A tryptophan on a helix of the acylphosphatase from an unclassified Nocardioides offers its broad indole ring to an 88-residue minibinder. Every structure and binding effect described here comes from computation, with nothing measured.

Target sequence: MSRAVEVKVSGEVQGVSFRWYAAQEAVRLELVGWIRNEPDGSVLGHFEGPTDAVEQMLAWCRDGSPSAHVSALAVRDVPLTDASDFRVDH

Starting binder sequence: MKKKKKRSKREVRREMKRVLRELERKVGIDPEEIKFLEELVDKGDVKSMKTFVEIFQEDLPEEFKPYIRKLEELVEEEEEILEEEEKR

Backbone model:
Amino acid sequence: MSRAVEVKVSGEVQGVSFRWYAAQEAVRLELVGWIRNEPDGSVLGHFEGPTDAVEQMLAWCRDGSPSAHVSALAVRDVPLTDASDFRVDH
Amino acid sequence: MKKKKKRSKREVRREMKRVLRELERKVGIDPEEIKFLEELVDKGDVKSMKTFVEIFQEDLPEEFKPYIRKLEELVEEEEEILEEEEKR
Repeated sequence: MSRAVEVKVSGEVQGVSFRWYAAQEAVRLELVGWIRNEPDGSVLGHFEGPTDAVEQMLAWCRDGSPSAHVSALAVRDVPLTDASDFRVDH
Repeated sequence: MKKKKKRSKREVRREMKRVLRELERKVGIDPEEIKFLEELVDKGDVKSMKTFVEIFQEDLPEEFKPYIRKLEELVEEEEEILEEEEKR
């Protein structure tokens, strides 16, 4: 069963290699989608794949990268896409 | 001129790994993370490698740009080789 989510990660999450570690985790979990830094200081991600892999990715995001300080995680389900890889979005 | 499009995938991948080891030494990236990238190189997963090159370009300090640029060029070179192979 597949699921796609859009996740907004708030806190001290830019400048702490968040995208690097999140992309590593997403590729390890064989998820597709994207990740980007937002102008307001948050990180926005789209993670799509098997439901259990998406849930593992969300659990990872609650802690974030080693130096991150995640203060809030806003998650919403979104439609599945035609994505075939995991990319950095701008 | 000897490195123009006549290079094999093996040569390109070997050079990518050399650059990754330099990044490990210069930047201090965890060896397990470099090993992860080397596994992507061995699989020929150029799409994932392009993602990590892009993150490096934006997240690493300016003094590491020559290494990142070199890695980007190598990933693009392998992408061209793979595209040529698929047309044959």

That tryptophan is the target's Trp20, which shares its helix with Arg19, Tyr21, Ala23, Gln24 and Val27. The site also includes Ser17 and the loop from Ser84 to His90. The binder meets it with its second and third helices. Each variant mutates one binder residue in the best design so far and is compared with that design.

What does Glu33Asp do in the binder's second helix?

Prediction: The mutation is disfavored by the calculation. Glu33 hydrogen-bonds to the target's Trp20 and Tyr21 and rests against Trp20. Aspartate keeps the charge but may be too short to reach them, although the variant cannot be placed reliably enough to tell.

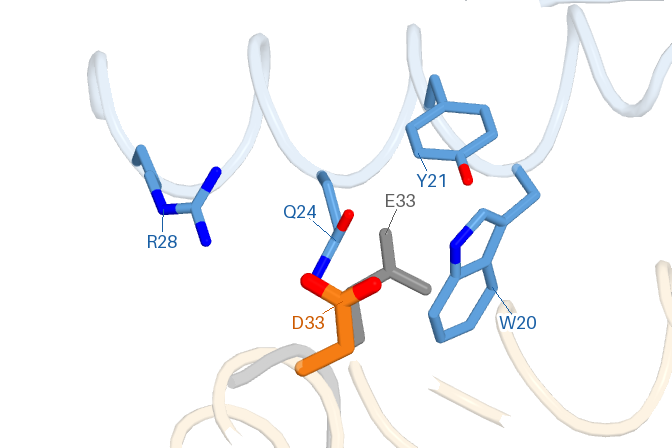
Glu33Asp is overlaid on the earlier design's pose near Trp20, Tyr21, Gln24 and Arg28, with the old side chain gray, the new one orange and target residues blue. These views use one predicted model apiece and draw its polar contacts as dashes; some don't hold up in repeat predictions, and the text doesn't count them.

How does Phe52Trp fare in the third helix?

Prediction: This variant is expected to be a weaker binder. Phe52 lies against the target's Trp20, Ala23, Gln24 and Val27. No dependable binding geometry emerges with tryptophan, perhaps because the larger ring overfills that space.

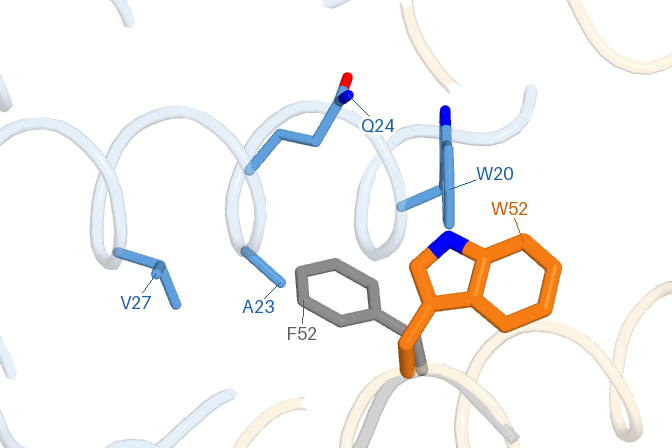
Phe52Trp is overlaid on the earlier design's pose beside the target's Trp20, Ala23, Gln24 and Val27.

What about Phe56Leu, a turn further along?

Prediction: The modelled interaction gets much stronger, and this becomes the best design so far. Both residues pack against the target's Trp20, while the binder's Glu33 shifts a hydrogen bond from Tyr21 to Gln24. Leucine may fit the indole more comfortably, but the contacts alone do not explain so large a gain.

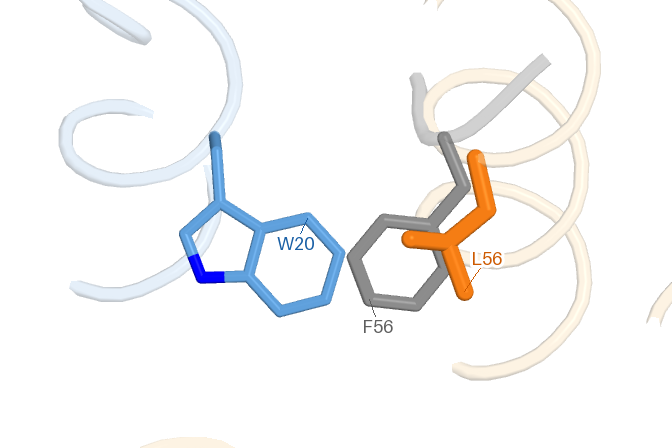
Phe56Leu is shown with the target's Trp20.

What follows from the charge reversal Glu33Lys?

Prediction: The modelled interface improves, and Lys33 is carried forward with Leu56. Lysine still lies along the target's Trp20 and Tyr21, but hydrogen-bonds to Ser17 instead of Trp20 and Gln24. Its long chain probably covers the rings while reaching a new partner. The gain comes despite the binder's Lys47 losing a hydrogen bond to Ser84 and its Ser48 leaving Val27.

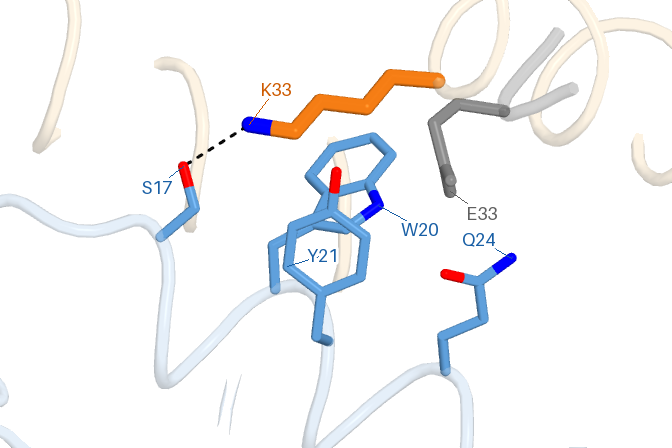
Glu33Lys is shown with the target's Ser17, Trp20, Tyr21 and Gln24.

Does Met49Leu in the third helix matter?

Prediction: The modelled interaction is about the same, so Met49 stays. Neither side chain touches the target consistently, which probably explains the indifference. The binder's Glu58 stops packing against His90, at no evident cost.

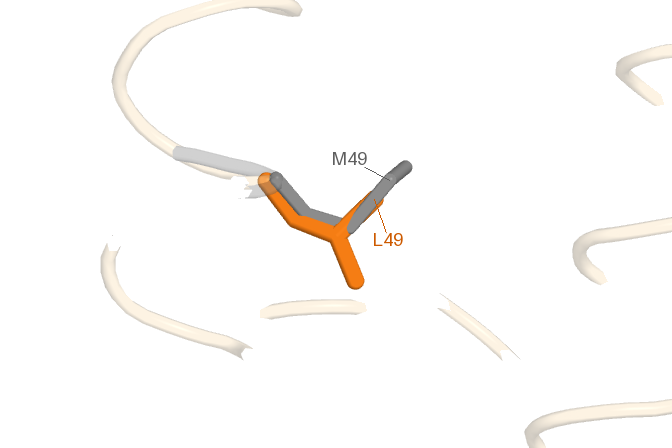
Met49Leu is shown with no target residue near enough to draw.

How does the third helix take Glu54Lys?

Prediction: Expected binding is essentially unchanged, and Glu54 is kept. Lysine still touches the target's Val88 and trades a hydrogen bond to His90 for a salt bridge with Asp89. Meanwhile the binder's Glu58 loses His90 and sits near the like-charged Asp89, so gains and losses may cancel.

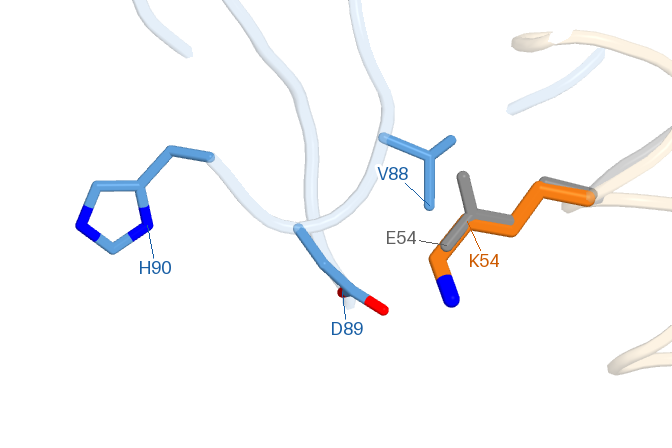
Glu54Lys is shown with the target's Val88, Asp89 and His90.

What happens with Thr51Trp, in the same helix?

Prediction: The modelled interface deteriorates sharply. Thr51 hydrogen-bonds to the backbone of the target's Phe86 and leans on Arg87. Tryptophan instead lies against the target's Ala23, Ala26, Gly33 and Val88, and the binder's Glu54 and Glu58 both lose His90. The new packing apparently cannot make up for a loosened hold on the loop.

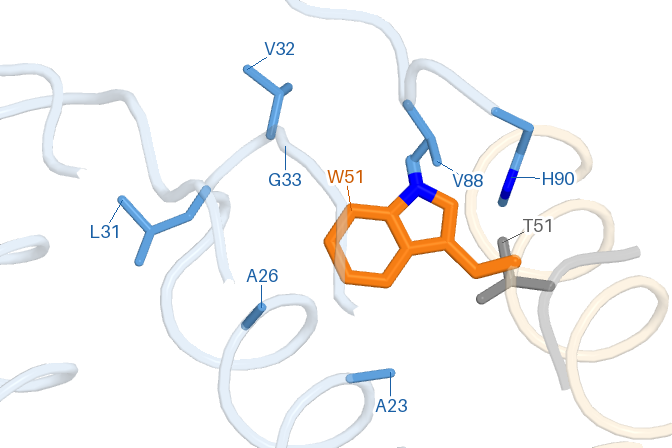
Thr51Trp is shown among target residues including Ala23, Ala26, Gly33, Val88 and His90.

What does the added hydroxyl of Phe52Tyr do?

Prediction: It is strongly disfavored by the calculation. Where phenylalanine nestles against the target's Trp20, Ala23, Gln24 and Val27, tyrosine leaves the binder's position uncertain. Together with the tryptophan variant, this suggests a snug spot with no room for extra bulk or a polar group.

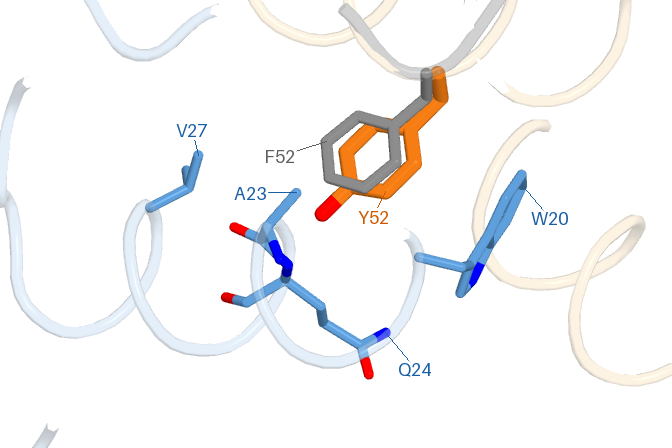
Phe52Tyr is shown with the target's Trp20, Ala23, Gln24 and Val27.

What is the effect of Glu58Arg in the third helix?

Prediction: The modelled interaction gets weaker. Glu58 forms a salt bridge with the target's Arg19 and both hydrogen-bonds to and packs against His90. Arginine makes no lasting contact, plausibly because Arg19 repels it. The binder's Phe52 also loses Val27, and its Glu54 loses the bond to His90.

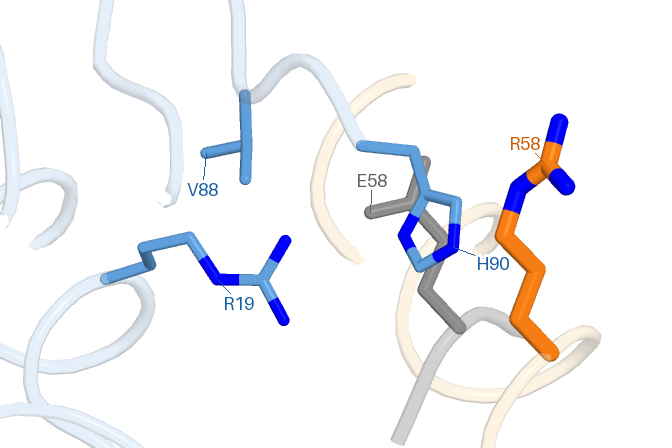
Glu58Arg is shown with the target's Arg19, Val88 and His90.

How does Thr51His compare?

Prediction: A weaker binder is expected. Histidine keeps the contact with the target's Arg87 but hydrogen-bonds to Asp85 instead of the Phe86 backbone. The binder's Phe36 gains Val27, while its Glu54 loses the bond to His90 and its Asp59 the salt bridge to Arg19. Like tryptophan, this ring may be too large to sit against the loop as threonine does.

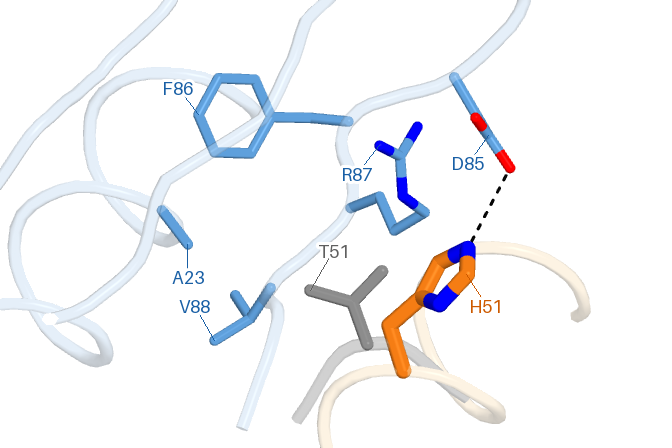
Thr51His is shown with the target's Ala23, Asp85, Phe86, Arg87 and Val88.

What comes of Leu37Pro in the second helix?

Prediction: The modelled interaction gets far weaker. Leu37 packs against the target's Trp20, whereas the proline variant has no trustworthy placement. Proline lacks the amide hydrogen that helical bonding needs, so it probably distorts the helix as well as removing leucine's nonpolar surface.

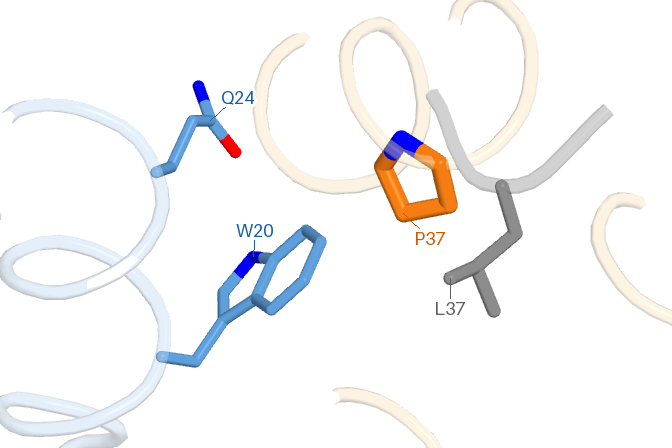
Leu37Pro is shown with the target's Trp20 and Gln24.

What if Glu58Phe replaces an acid with a ring?

Prediction: The modelled interface deteriorates. Phenylalanine lies against the target's Arg19 and His90, but cannot form glutamate's salt bridge or hydrogen bond. Packing alone seems a poor substitute here.

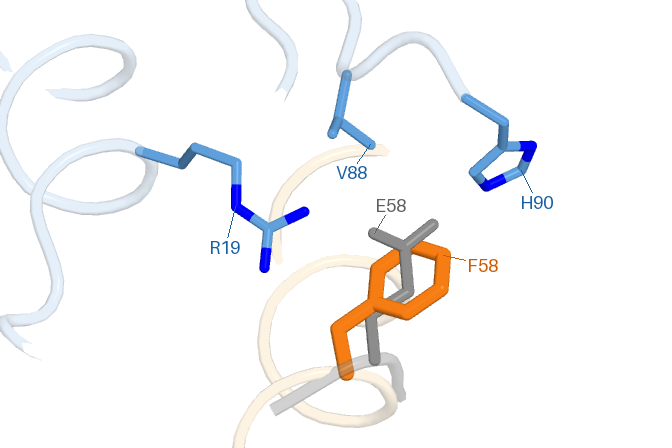
Glu58Phe is shown with the target's Arg19, Val88 and His90.

And Glu58Tyr?

Prediction: The calculation disfavors it. Tyrosine only grazes the target's Arg19, and glutamate's links to Arg19 and His90 are gone. A neutral hydroxyl apparently cannot stand in for a negative charge.

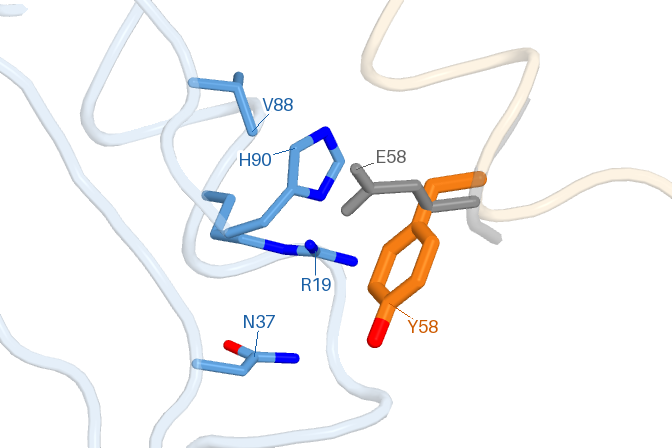
Glu58Tyr is shown with the target's Arg19, Asn37, Val88 and His90.

Where does Leu56Val lead?

Prediction: The variant is expected to bind more weakly. Valine still touches the target's Trp20, so the contacts offer no clear cause. It is shorter and less suited to helices than leucine, and since phenylalanine also does worse, an intermediate size may fit best.

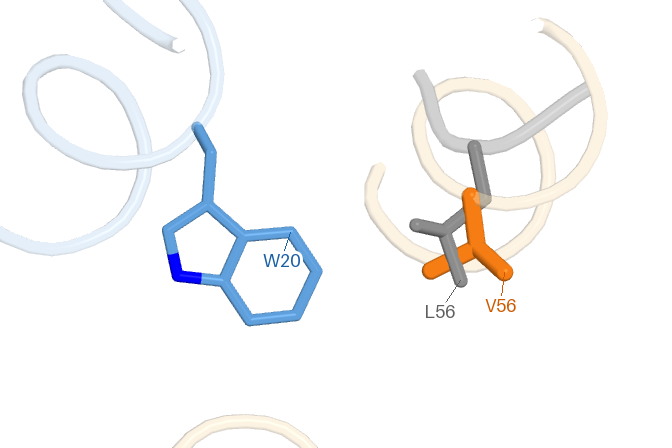
Leu56Val is shown with the target's Trp20.

What does Phe36Met change in the second helix?

Prediction: The modelled interaction gets weaker. Phe36 at this stage covers the target's Trp20 and Gln24, while methionine keeps only Trp20, and the binder's Phe52 loses Val27. A flat, rigid ring may support this patch better than a flexible chain.

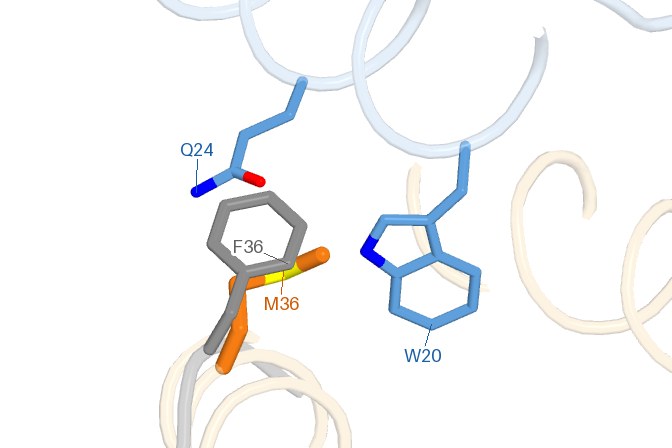
Phe36Met is shown with the target's Trp20 and Gln24.

How does Asp59Glu fare in the third helix?

Prediction: It is favored by the calculation and joins Lys33 and Leu56 in the best design so far. Either acid forms a salt bridge with the target's Arg19, and the binder's Lys47 now regains its hydrogen bond to Ser84. Glutamate's longer reach and greater preference for helices may let the bridge form with less strain.

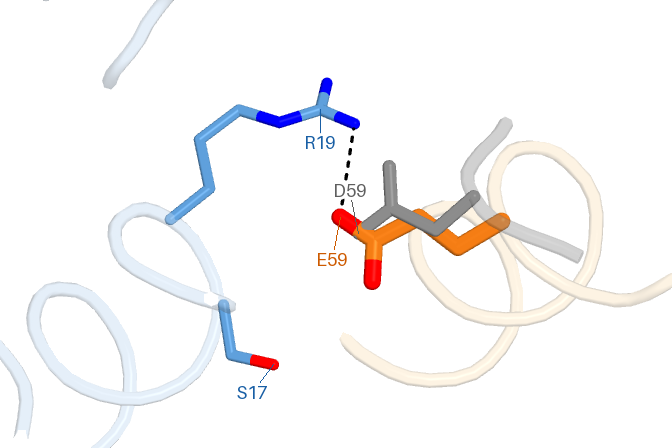
Asp59Glu is shown with the target's Ser17 and Arg19.

Does Lys47Arg, earlier in that helix, make a difference?

Prediction: The modelled interface holds about level, and Lys47 remains. Both side chains hydrogen-bond to the target's Ser84 and lie against Asp85, so either long, basic residue seems to serve.

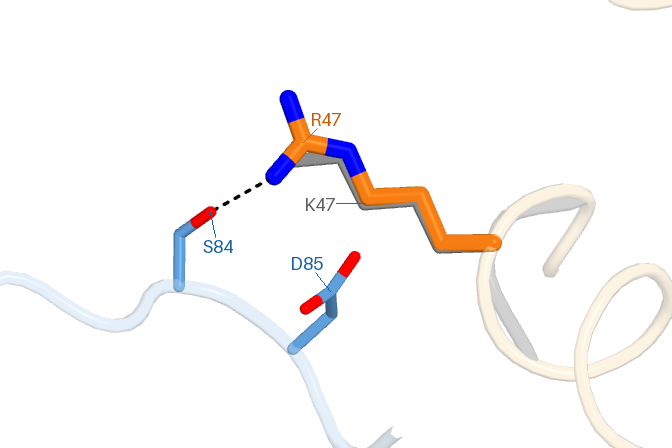
Lys47Arg is shown with the target's Ser84 and Asp85.

What is the result of Glu58Asp?

Prediction: The calculation shows no real preference, so Glu58 is retained. Aspartate keeps the salt bridge to the target's Arg19 and packs against it, but loses His90. The binder's Glu54 gains Val88, and its Lys47 loses the bond to Ser84. Set beside the arginine and aromatic variants, this suggests that the negative charge matters most.

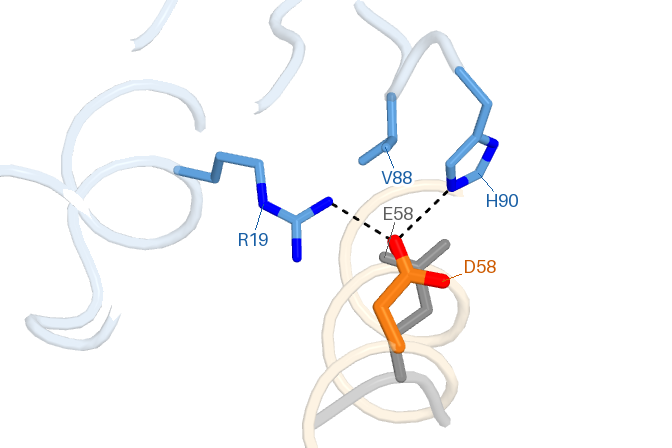
Glu58Asp is shown with the target's Arg19, Val88 and His90.

What does Asp45Arg do in the loop between the binder's second and third helices?

Prediction: The modelled interaction gets weaker, and Asp45 stays. Both residues merely brush the target's Val27, so direct contact explains little. The binder's Lys47 loses its hydrogen bond to Ser84. Aspartate often stabilizes the start of a helix, and losing it may unsettle this one.

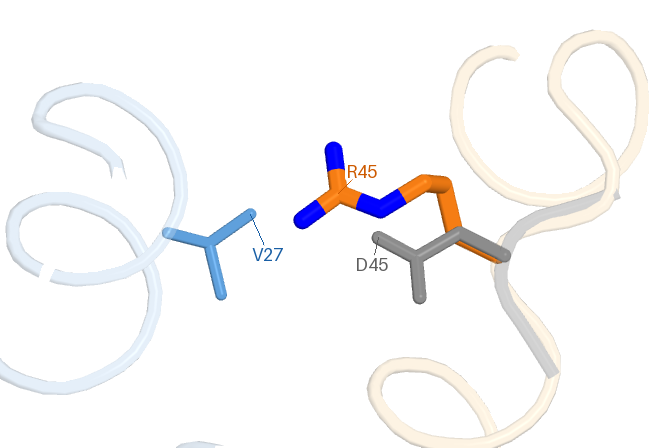
Asp45Arg is shown with the target's Val27.

The best design overall carries Glu33Lys + Phe56Leu + Asp59Glu. It is expected to be a much stronger binder than the starting design, and its interface is modelled with confidence.

Final binder sequence: MKKKKKRSKREVRREMKRVLRELERKVGIDPEKIKFLEELVDKGDVKSMKTFVEILQEELPEEFKPYIRKLEELVEEEEEILEEEEKR

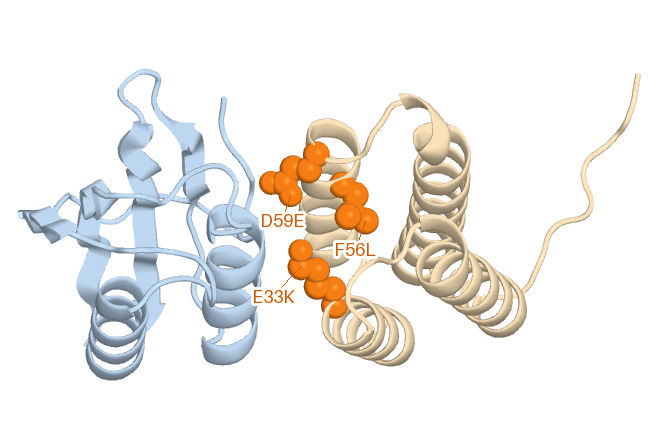
The final complex is shown with the target pale blue, the binder pale orange and the side chains that differ from the start as orange spheres.

On the target's helix, the predictions favor well-fitted nonpolar side chains around Trp20. The binder's Leu37, Phe52, Ile55 and Leu56 all meet that ring, with Phe52 extending to Ala23, Gln24 and Val27, and Phe36 covering Gln24 nearby. Leucine is preferred at binder position 56 and phenylalanine at 36 and 52. At 33, a long lysine lies across Trp20 and Tyr21 and reaches Ser17.

For the target's Arg19, the predictions favor acids at binder positions 58 and 59, either one at 58 and glutamate at 59. Along the target's loop, they favor a small threonine at binder position 51 to bond with the Phe86 backbone, and accept lysine or arginine at 47 and glutamate or lysine at 54.

The calculations argue against larger rings at binder position 52, rings at 51, aromatic or positive residues at 58, and proline at 37. They also disfavor the shorter side chains of aspartate at 33 and valine at 56, methionine at 36, and arginine in place of Asp45.